Replacements in a Nanobody Designed Against Clostridial GrdX

Target, the GrdX protein of Clostridia: MKTGEYTVITNNPYFLKEPVKGEIRYMNFPPMKILTEARDLIHKGYILITHPLVGGIKPNQTPYRTVILSAGPGPVDIDSVRVIGDSILIMEKFLKVKPIPPMADDIKKDLAFMDYTLIKEALESR

Starting nanobody (numbered sequentially along the chain, as is the target): QVQLQESGGGLVQAGGSLRLSCAASGSTSNIGVMGWYRQAPGKLRELVAAISRYGFTAYADSVKGRFTISRDNAKNTVYLQMNSLKAEDTAVYYCNAAVKYNDRFESYWGQGTQVTVSS

Co-folded model of the target and the binder:
């Protein structure tokens, strides 16, 4: 029974503590893998609800990435295909310049909360 | 408990600038993230900008490049420099402080300060 819920693809464990409306698919993967998982679903007909690179934090300065998709598949959405593809290219560009640095736990917890907050606000502003 | 006091709002012409300030008082030793949210009439509150105690920043796409958040940890104060203001920036701006308790964050909110951008 899915009733208006989103599909949340994330490596951010804060969503397990403070879930948003939707199905949480937590994956302990690097940020690039989160984008490619979302891309695979988009090609199956899921639609992007949030921009995959939402927020101002450069993709190579945080270990966390969260992508919100529609509740279930439909016809393939060409705009979502373009946006996720562009986002993967942008992340590849940043990672080629500099890998994500190792970070102390307190820094990671702050970044996890900031990622959660950006996504929560993007969903609630709809 | 944390108390937040915003200042710096007002009326400004489109293209102009304002600087918001928010001072935190009370139990401030573990404020991990401070930020600014805004709410226009009839709309949901949205994140504008956030900054961690370690200086990592995040911005809503609508303000990126125009707004700058900064933080003075010694004063427990966060600032929002708002440049190139547009009519759509008109809203009540709320300061937020996220205090870390163990593995969770608890949010505290200011009263809000009105920003009105006239065309």
């Amino acid at each position: 029974m899915k009733t208006g819920e989103y599909t949340v693809i994330t490596n951010n464990p804060y969503f397990l503590k403070e879930p948003v409306k939707g199905e949480i698919r937590y994956m302990n993967f690097p940020p690039m893998k989160i984008l490619t998982e979302a891309r695979d679903l988009i090609h199956k007909g899921y639609i992007l609800i949030t921009h995959p690179l939402v927020g101002g934090i450069k993709p190579n300065q945080t270990p966390y990435r969260t992508v919100i998709l529609s509740a279930g598949p439909g016809p393939v959405d060409i705009d979502s295909v373009r946006v996720i593809g562009d986002s993967i290219l942008i992340m590849e560009k940043f990672l080629k310049v500099k890998p994500i640095p190792p970070m102390a736990d307190d820094i990671k917890k702050d970044l996890a909360f900031m990622d959660y907050t950006l996504i929560k606000e993007a969903l609630e502003s709809r | 408990q944390v108390q937040l006091q915003e200042s710096g709002g007002g009326l400004v012409q489109a293209g102009g600038s304002l600087r918001l300030s928010c001072a935190a008082s009370g139990s401030t030793s573990n404020i991990g993230v401070m930020g600014w949210y805004r709410q226009a009439p009839g709309k949901l509150r949205e994140l504008v900008a956030a900054i961690s105690r370690y200086g990592f920043t995040a911005y809503a796409d609508s303000v990126k490049g125009r707004f700058t958040i900064s933080r003075d940890n010694a004063k427990n104060t966060v600032y929002l420099q708002m440049n190139s203001l547009k009519a759509e920036d008109t809203a009540v701006y709320y300061c937020n402080a996220a205090v870390k308790y163990n593995d969770r964050f608890e949010s505290y909110w200011g009263q809000g300060t009105q920003v009105t951008v006239s065309s």

All structures here were computed rather than measured, so every effect on binding should be read as a prediction.

Round 1. Gly32Arg/Tyr54Phe was applied to the starting design, the initial baseline. Gly32 in CDR1 had grazed target Asp110, and Tyr54 in CDR2 had rested against target Asp106 and Ile107. The model output was impaired binding, with no reliable placement of the nanobody. Arginine may have been too bulky for a glycine site, or the tyrosine hydroxyl may have mattered beside an aspartate, but the two effects could not be separated.

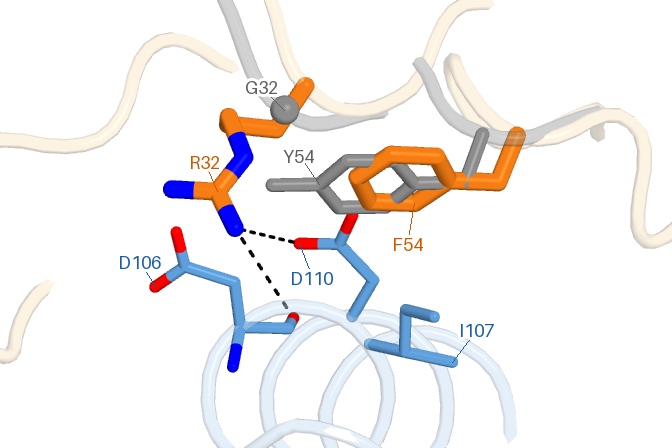
Tyr54Phe and Gly32Arg near target Asp106, Ile107 and Asp110, with old side chains gray, new ones orange and target residues blue. The close-ups each come from a single predicted structure, whose polar contacts are dashed; a bond that most other predictions lack is treated as absent in the text.

Round 2. The Gly32Glu/Ser52Trp/Arg104Tyr variant was built from the same baseline. Gly32 and CDR2 residue Ser52 had both bordered target Asp110, while Arg104 in CDR3 had formed a salt bridge with target Glu18 and a hydrogen bond to the backbone of target Lys17. The variant was predicted to be a much weaker binder, and its position on the target was uncertain. Plausible causes included an acid placed near Asp110, a large ring in a serine's space and the loss of arginine's charge.

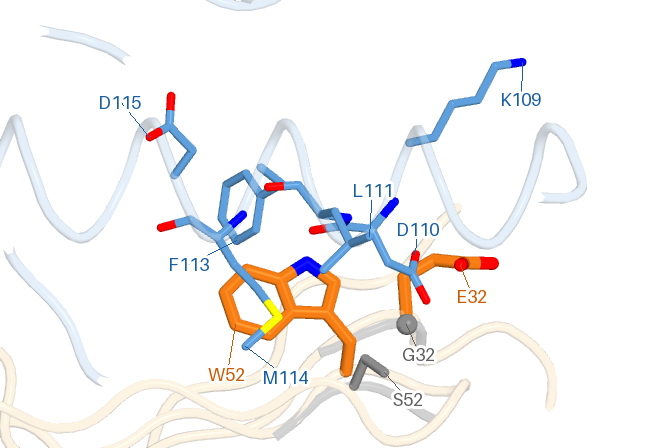
Ser52Trp and Gly32Glu, laid onto the earlier design's pose, near target Asp110, Leu111, Phe113 and Met114.

Round 3. Phe56Tyr/Lys100Asp/Phe105Arg altered CDR2 and CDR3. Phe56 had lain against target Ile107 and Leu111, and Lys100 had paired with target Asp106. Phe105 had contacted target Tyr14, Lys109 and Phe113, with a backbone hydrogen bond to Tyr14. Predicted binding improved, and this variant became the baseline. Tyr56 kept Leu111 and reached target Gln61, Asp100 found no stable partner, and Arg105 formed a salt bridge with target Asp110 while staying against Phe113. Binder Tyr54 gained a hydrogen bond to Asp106, although binder Asp103 and Arg104 lost their salt bridges. Tyrosine may have suited a site with both polar and nonpolar neighbors, but no single replacement could be credited.

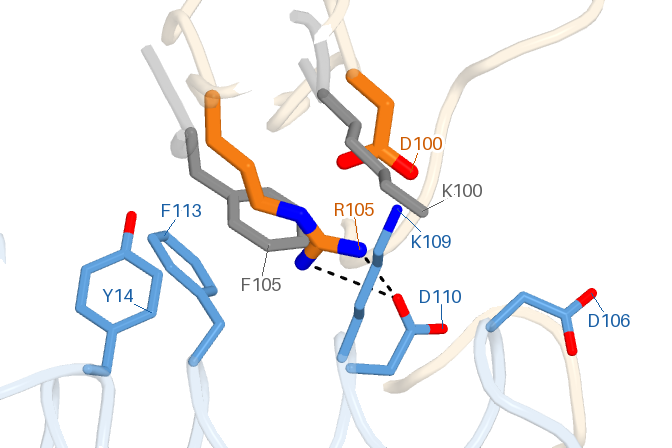
Phe105Arg and Lys100Asp with target Tyr14, Asp106, Lys109, Asp110 and Phe113.

Round 4. Tyr56Phe/Asp100Tyr/Arg105Trp revisited the same positions. Tyr56 had touched target Gln61 and Leu111, Asp100 had lacked a lasting contact, and Arg105 had engaged target Asp110 and Phe113. The model returned greatly impaired binding and no dependable arrangement of the complex. Two large rings introduced together may have disturbed CDR3, though the loss of the hydroxyl at position 56 could also have contributed.

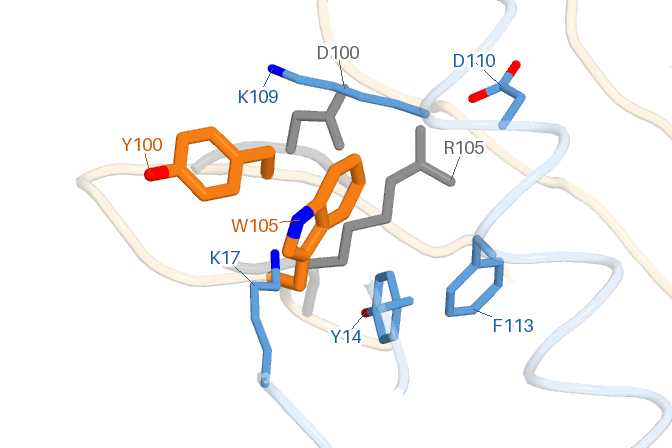
Arg105Trp and Asp100Tyr, laid onto the earlier design's pose, near target Tyr14, Lys17, Lys109, Asp110 and Phe113.

Round 5. The Val33Ile/Ser52Asn variant slightly enlarged two side chains. Val33 in CDR1 had sat against target Asp110, Phe113 and Met114, and Ser52 against Asp110. It was expected to bind more weakly than the baseline. Ile33 kept the same partners and Asn52 added a hydrogen bond to Asp110, but binder Ala58 lost touch with target Leu118. The extra bulk may have shifted a close fit, at a cost the new bond did not repay.

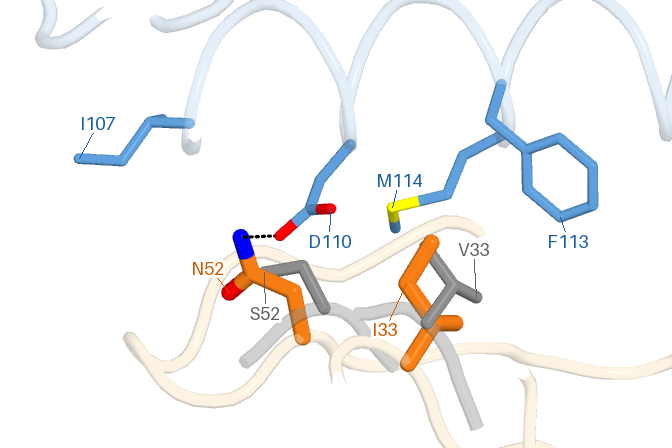
Val33Ile and Ser52Asn with target Ile107, Asp110, Phe113 and Met114.

Round 6. Ala50Thr/Tyr56Ser lay within CDR2, where Ala50 had only brushed target Met114 and Tyr56 had covered target Gln61 and Leu111. Computed binding worsened sharply, and no trustworthy complex emerged. Serine retained a hydroxyl but lacked the ring that had shielded the nonpolar leucine. That was a likely cost, although crowding by the branched Thr50 could not be excluded.

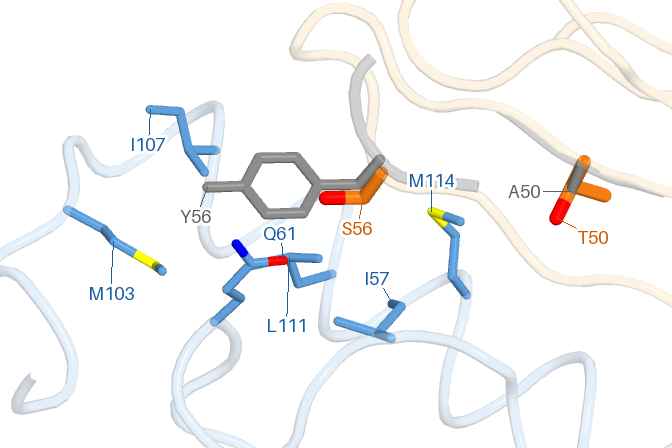
Tyr56Ser and Ala50Thr, laid onto the earlier design's pose, near target Ile57, Gln61, Ile107, Leu111 and Met114.

Round 7. Asp100Phe changed a single CDR3 residue that had held no consistent contact with the target. The calculation indicated severely impaired binding, and the nanobody could not be placed with confidence. Contacts offered no explanation. In this particular sequence, the surrounding loop may have been unable to accommodate the ring.

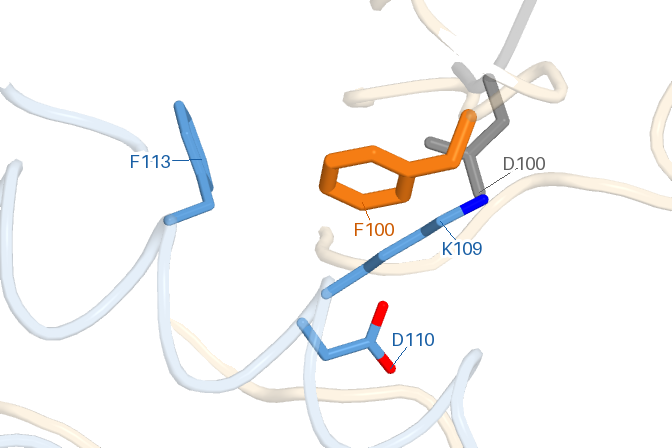
Asp100Phe near target Lys109, Asp110 and Phe113.

Round 8. The Thr57Ser variant removed a methyl group from a CDR2 residue that had skimmed target Gly55, Gly56, Ile57 and Met114. It was predicted to be neither appreciably stronger nor weaker, and the baseline was retained. Ser57 stayed in light contact with Ile57 and Met114, and binder Tyr56 gained target Ile107. The methyl group apparently contributed little.

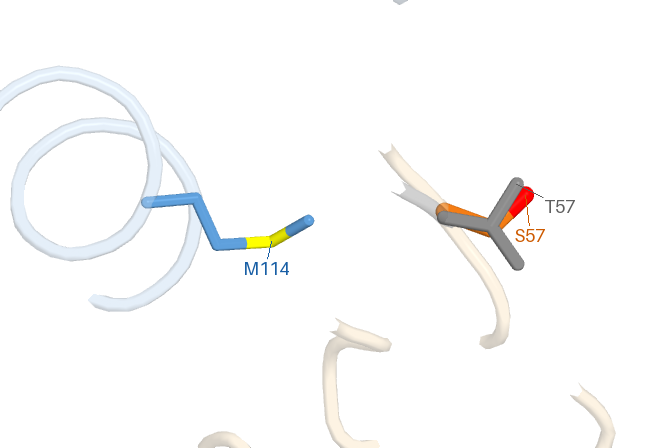
Thr57Ser beside target Met114.

Round 9. Gly32Ser/Ser52Gly/Ala98Thr involved all three CDRs. Gly32 had lightly touched target Asp110, Ser52 had pressed against it, and Ala98 had met target Phe113. Modeled binding worsened. Ser32 and Thr98 kept their predecessors' contacts, whereas Gly52 only grazed Asp110 and target Met114. Removing the side chain at position 52 may have left a gap and loosened CDR2, though the other replacements could have shared the blame.

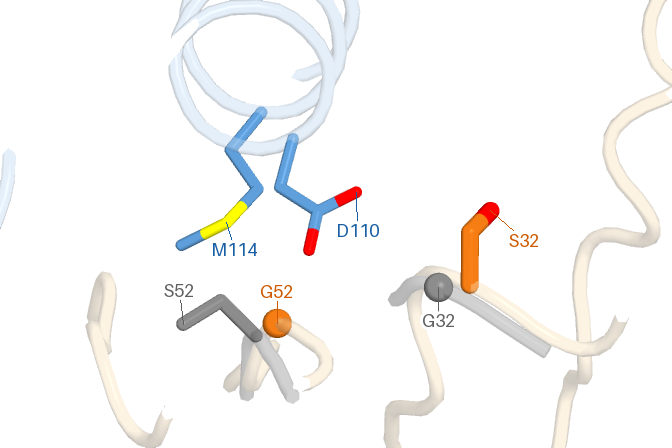
Ser52Gly and Gly32Ser with target Asp110 and Met114.

Round 10. Val33Pro replaced the CDR1 side chain that had nestled against Asp110, Phe113 and Met114 on a target helix. The model gave greatly impaired binding, with no credible docking position. Proline lacks a backbone NH and restricts backbone angles, so it probably distorted a segment that had held valine snugly against the helix.

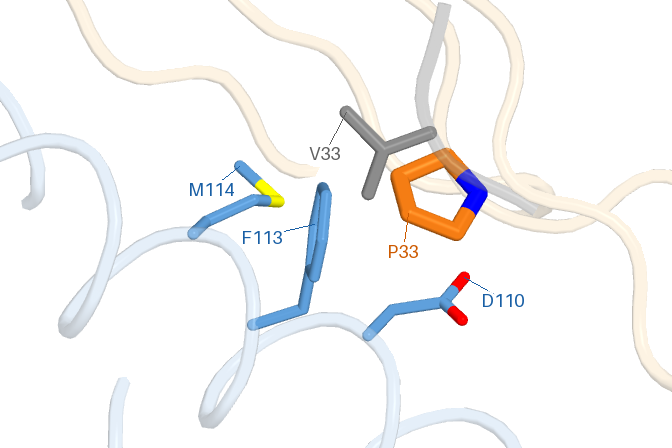
Val33Pro near target Asp110, Phe113 and Met114.

Round 11. The Ile51Leu variant moved a side-chain branch in CDR2, at a residue with only marginal contact to target Met114. It was the weaker binder in the prediction. Leu51 remained just as marginal, but framework contacts shifted. Binder Tyr37 and Leu44 gained contacts, while binder Leu47 lost a backbone hydrogen bond to target Glu121 and binder Ala58 left target Leu118. The effect was probably indirect, passed on through the nanobody's own packing.

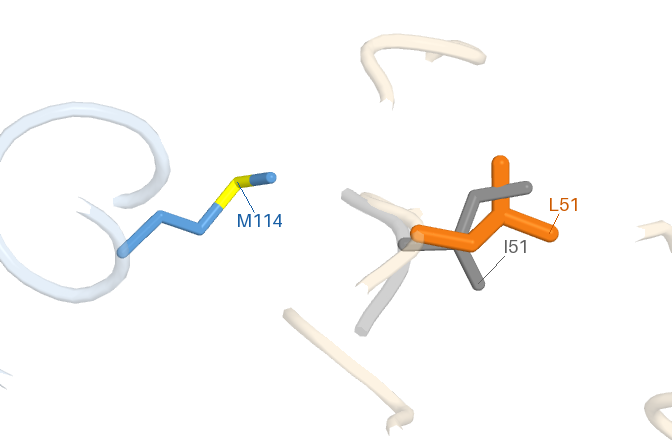
Ile51Leu beside target Met114.

Round 12. Ala50Gly/Ala98Pro replaced two alanines, the first just reaching target Met114 and the second lying against target Phe113. Predicted binding fell steeply, and the geometry of the complex was unresolved. Proline may have disrupted the strand leading into CDR3, and glycine may have made the base of CDR2 too flexible. Neither was tested alone.

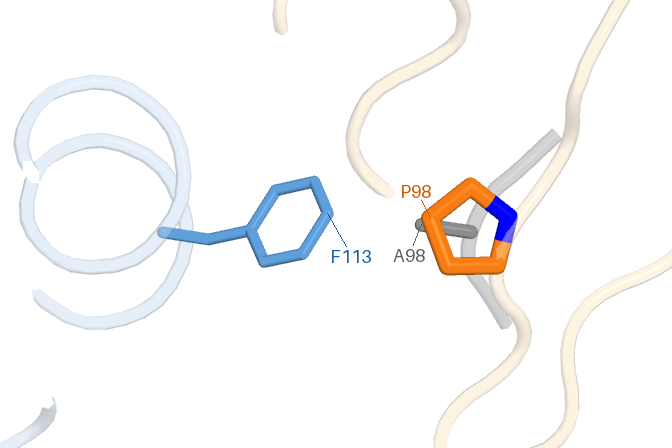
Ala98Pro near target Phe113.

Round 13. Ser52Lys/Tyr54Lys put two positive charges into CDR2. Ser52 had contacted target Asp110, and Tyr54 had leaned on target Asp106 and Ile107, hydrogen-bonding to the former. The computed result was strongly impaired binding without a convincing binding mode. The nearby aspartates evidently did not suffice to favor this pair of lysines. A long chain may not have fitted at position 52, and position 54 lost its aromatic surface.

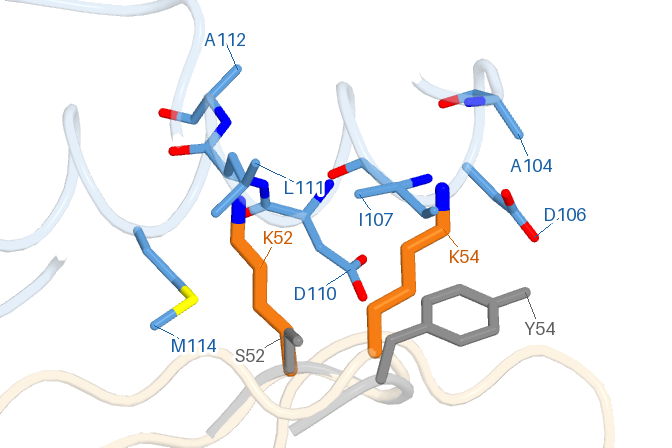
Ser52Lys and Tyr54Lys, laid onto the earlier design's pose, near target Asp106, Ile107, Asp110, Leu111 and Met114.

Round 14. The Arg105Phe variant restored the original CDR3 residue in place of an arginine that had paired with target Asp110 and touched target Phe113. It was predicted to be a far stronger binder and became the baseline, keeping Tyr56 and Asp100. Phe105 again lay against target Tyr14, Lys109 and Phe113 and recovered its backbone hydrogen bond to Tyr14. Binder Tyr56 also gained target Met103 and Ile107. A ring among aromatic residues and the nonpolar stem of a lysine appeared to be worth more than the salt bridge. The gain in round 3 had therefore probably come despite Arg105.

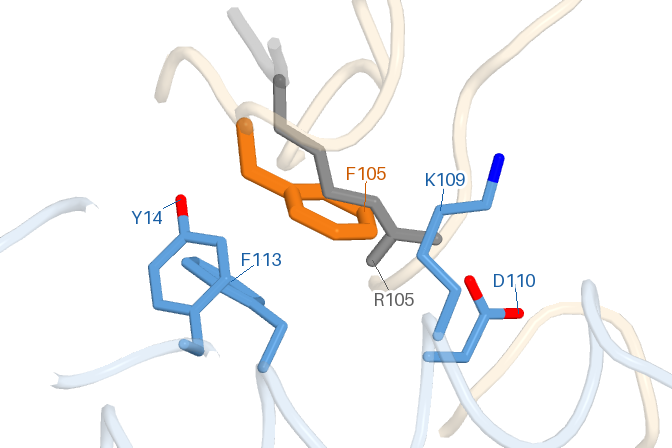
Arg105Phe with target Tyr14, Lys109, Asp110 and Phe113.

Round 15. Ser52Pro/Asp100Phe was made next. Ser52 had contacted target Asp110, and Asp100 had by now formed a salt bridge with target Lys109 while sitting near the like charge of Asp110. Predicted binding improved, and both replacements entered the baseline. Pro52 reached target Leu111 and Met114 as well as Asp110, and Phe100 lay against Lys109. Binder Ala50 settled onto Met114, and binder Arg53 gained a backbone hydrogen bond to Asp110. Proline may have added compact nonpolar surface and steadied CDR2, while phenylalanine gave up a salt bridge but removed a repulsion. Their shares were unknown. Because Asp100Phe alone had fared so poorly in round 7, its effect seemed to depend on Pro52, Phe105 or both.

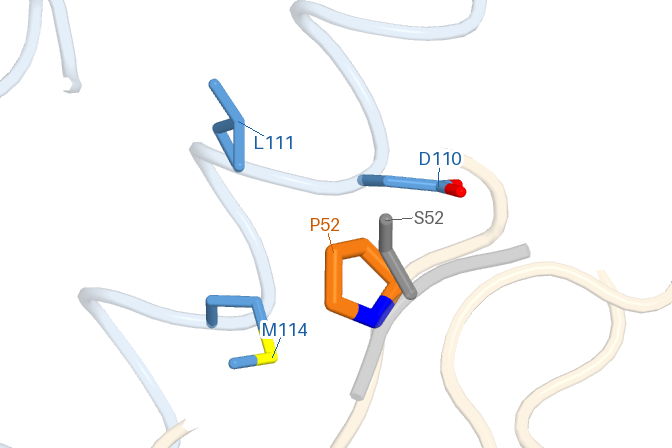
Ser52Pro with target Asp110, Leu111 and Met114.

Round 16. Arg104Gly removed the CDR3 side chain that had formed a salt bridge with target Glu18 in the current baseline. The model reported impaired binding. Gly104 made only faint contact with target Lys17, binder Phe100 moved from target Lys109 to Asp110, and binder Tyr56 lost target Gln61. A new salt bridge between binder Arg53 and target Asp106 did not compensate. The lost charge pair and a more flexible loop were both plausible causes.

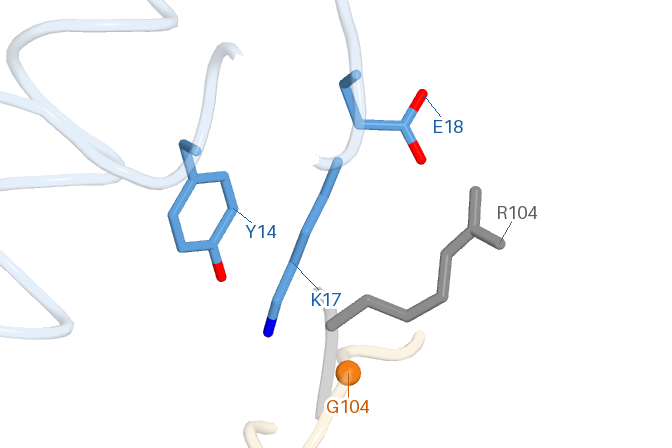
Arg104Gly with target Tyr14, Lys17 and Glu18.

Round 17. The Tyr56Phe/Phe100Tyr/Asp103Thr variant was built from the same baseline. Tyr56 had contacted target Ile57, Gln61, Thr62, Leu111 and Met114, and Phe100 had touched target Lys109. Asp103 in CDR3 had held target Lys17 through a salt bridge and a backbone hydrogen bond. The variant was predicted to be a much weaker binder. Phe56 kept the same neighbors and Tyr100 added a hydrogen bond to the Lys109 backbone, but Thr103 scarcely reached Lys17. Binder Lys64 also lost its hydrogen bond to the backbone of target Gly55. The release of Lys17 was the most visible cost, although the aromatic exchanges may have contributed.

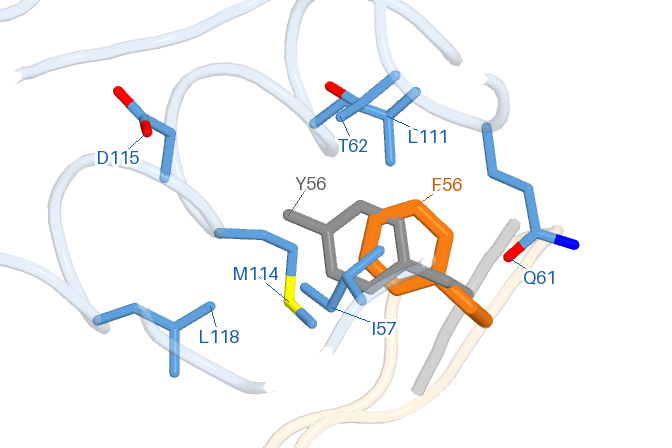
Tyr56Phe with target Ile57, Gln61, Thr62, Leu111 and Met114.

The best design overall, from round 15: QVQLQESGGGLVQAGGSLRLSCAASGSTSNIGVMGWYRQAPGKLRELVAAIPRYGYTAYADSVKGRFTISRDNAKNTVYLQMNSLKAEDTAVYYCNAAVFYNDRFESYWGQGTQVTVSS

This design differed from the start by Ser52Pro/Phe56Tyr/Lys100Phe. It was predicted to bind far better, through a confidently modeled interface.

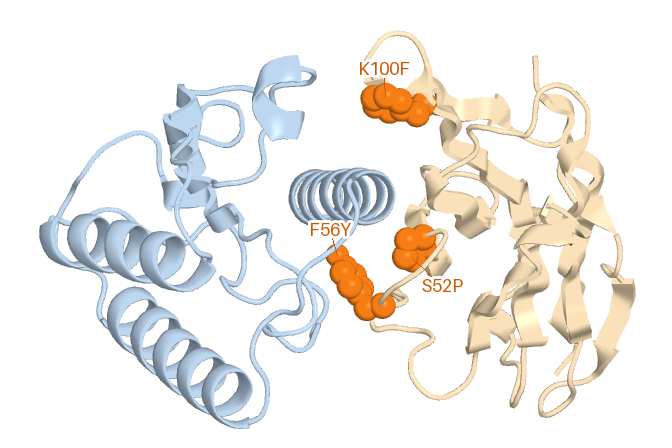
The final complex, with the target pale blue, the binder pale orange and the side chains that differ from the start as orange spheres.

The predictions favored a binder that fitted closely along the target's helical surface from Asp106 to Glu121. Compact nonpolar side chains at binder positions 33, 50, 52 and 98 (Val, Ala, Pro and Ala) covered target Asp110, Leu111, Phe113 and Met114. Aromatic rings flanked them, with Tyr54 on target Ile107 and Tyr56 between target Leu111 and the loop bearing Ile57, Gln61 and Thr62. The clearest single preference was for phenylalanine over arginine at position 105, against target Tyr14, Lys109 and Phe113. Phe100 was favored only in the company of Pro52 and Phe105. Charges served at the edge of this patch, where binder Asp103 and Arg104 complemented target Lys17 and Glu18, and at binder Arg53, which paired with target Asp110.

The predictions disfavored proline at position 33, leucine at 51 and glycine at 104. Less certainly, since these came in combinations, they disfavored larger residues at 32, bulky side chains or glycine at 52, proline at 98, and the loss of Tyr54, Tyr56 or Asp103. An added hydrogen bond or salt bridge was no guarantee of better predicted binding when it came at the expense of close nonpolar fit.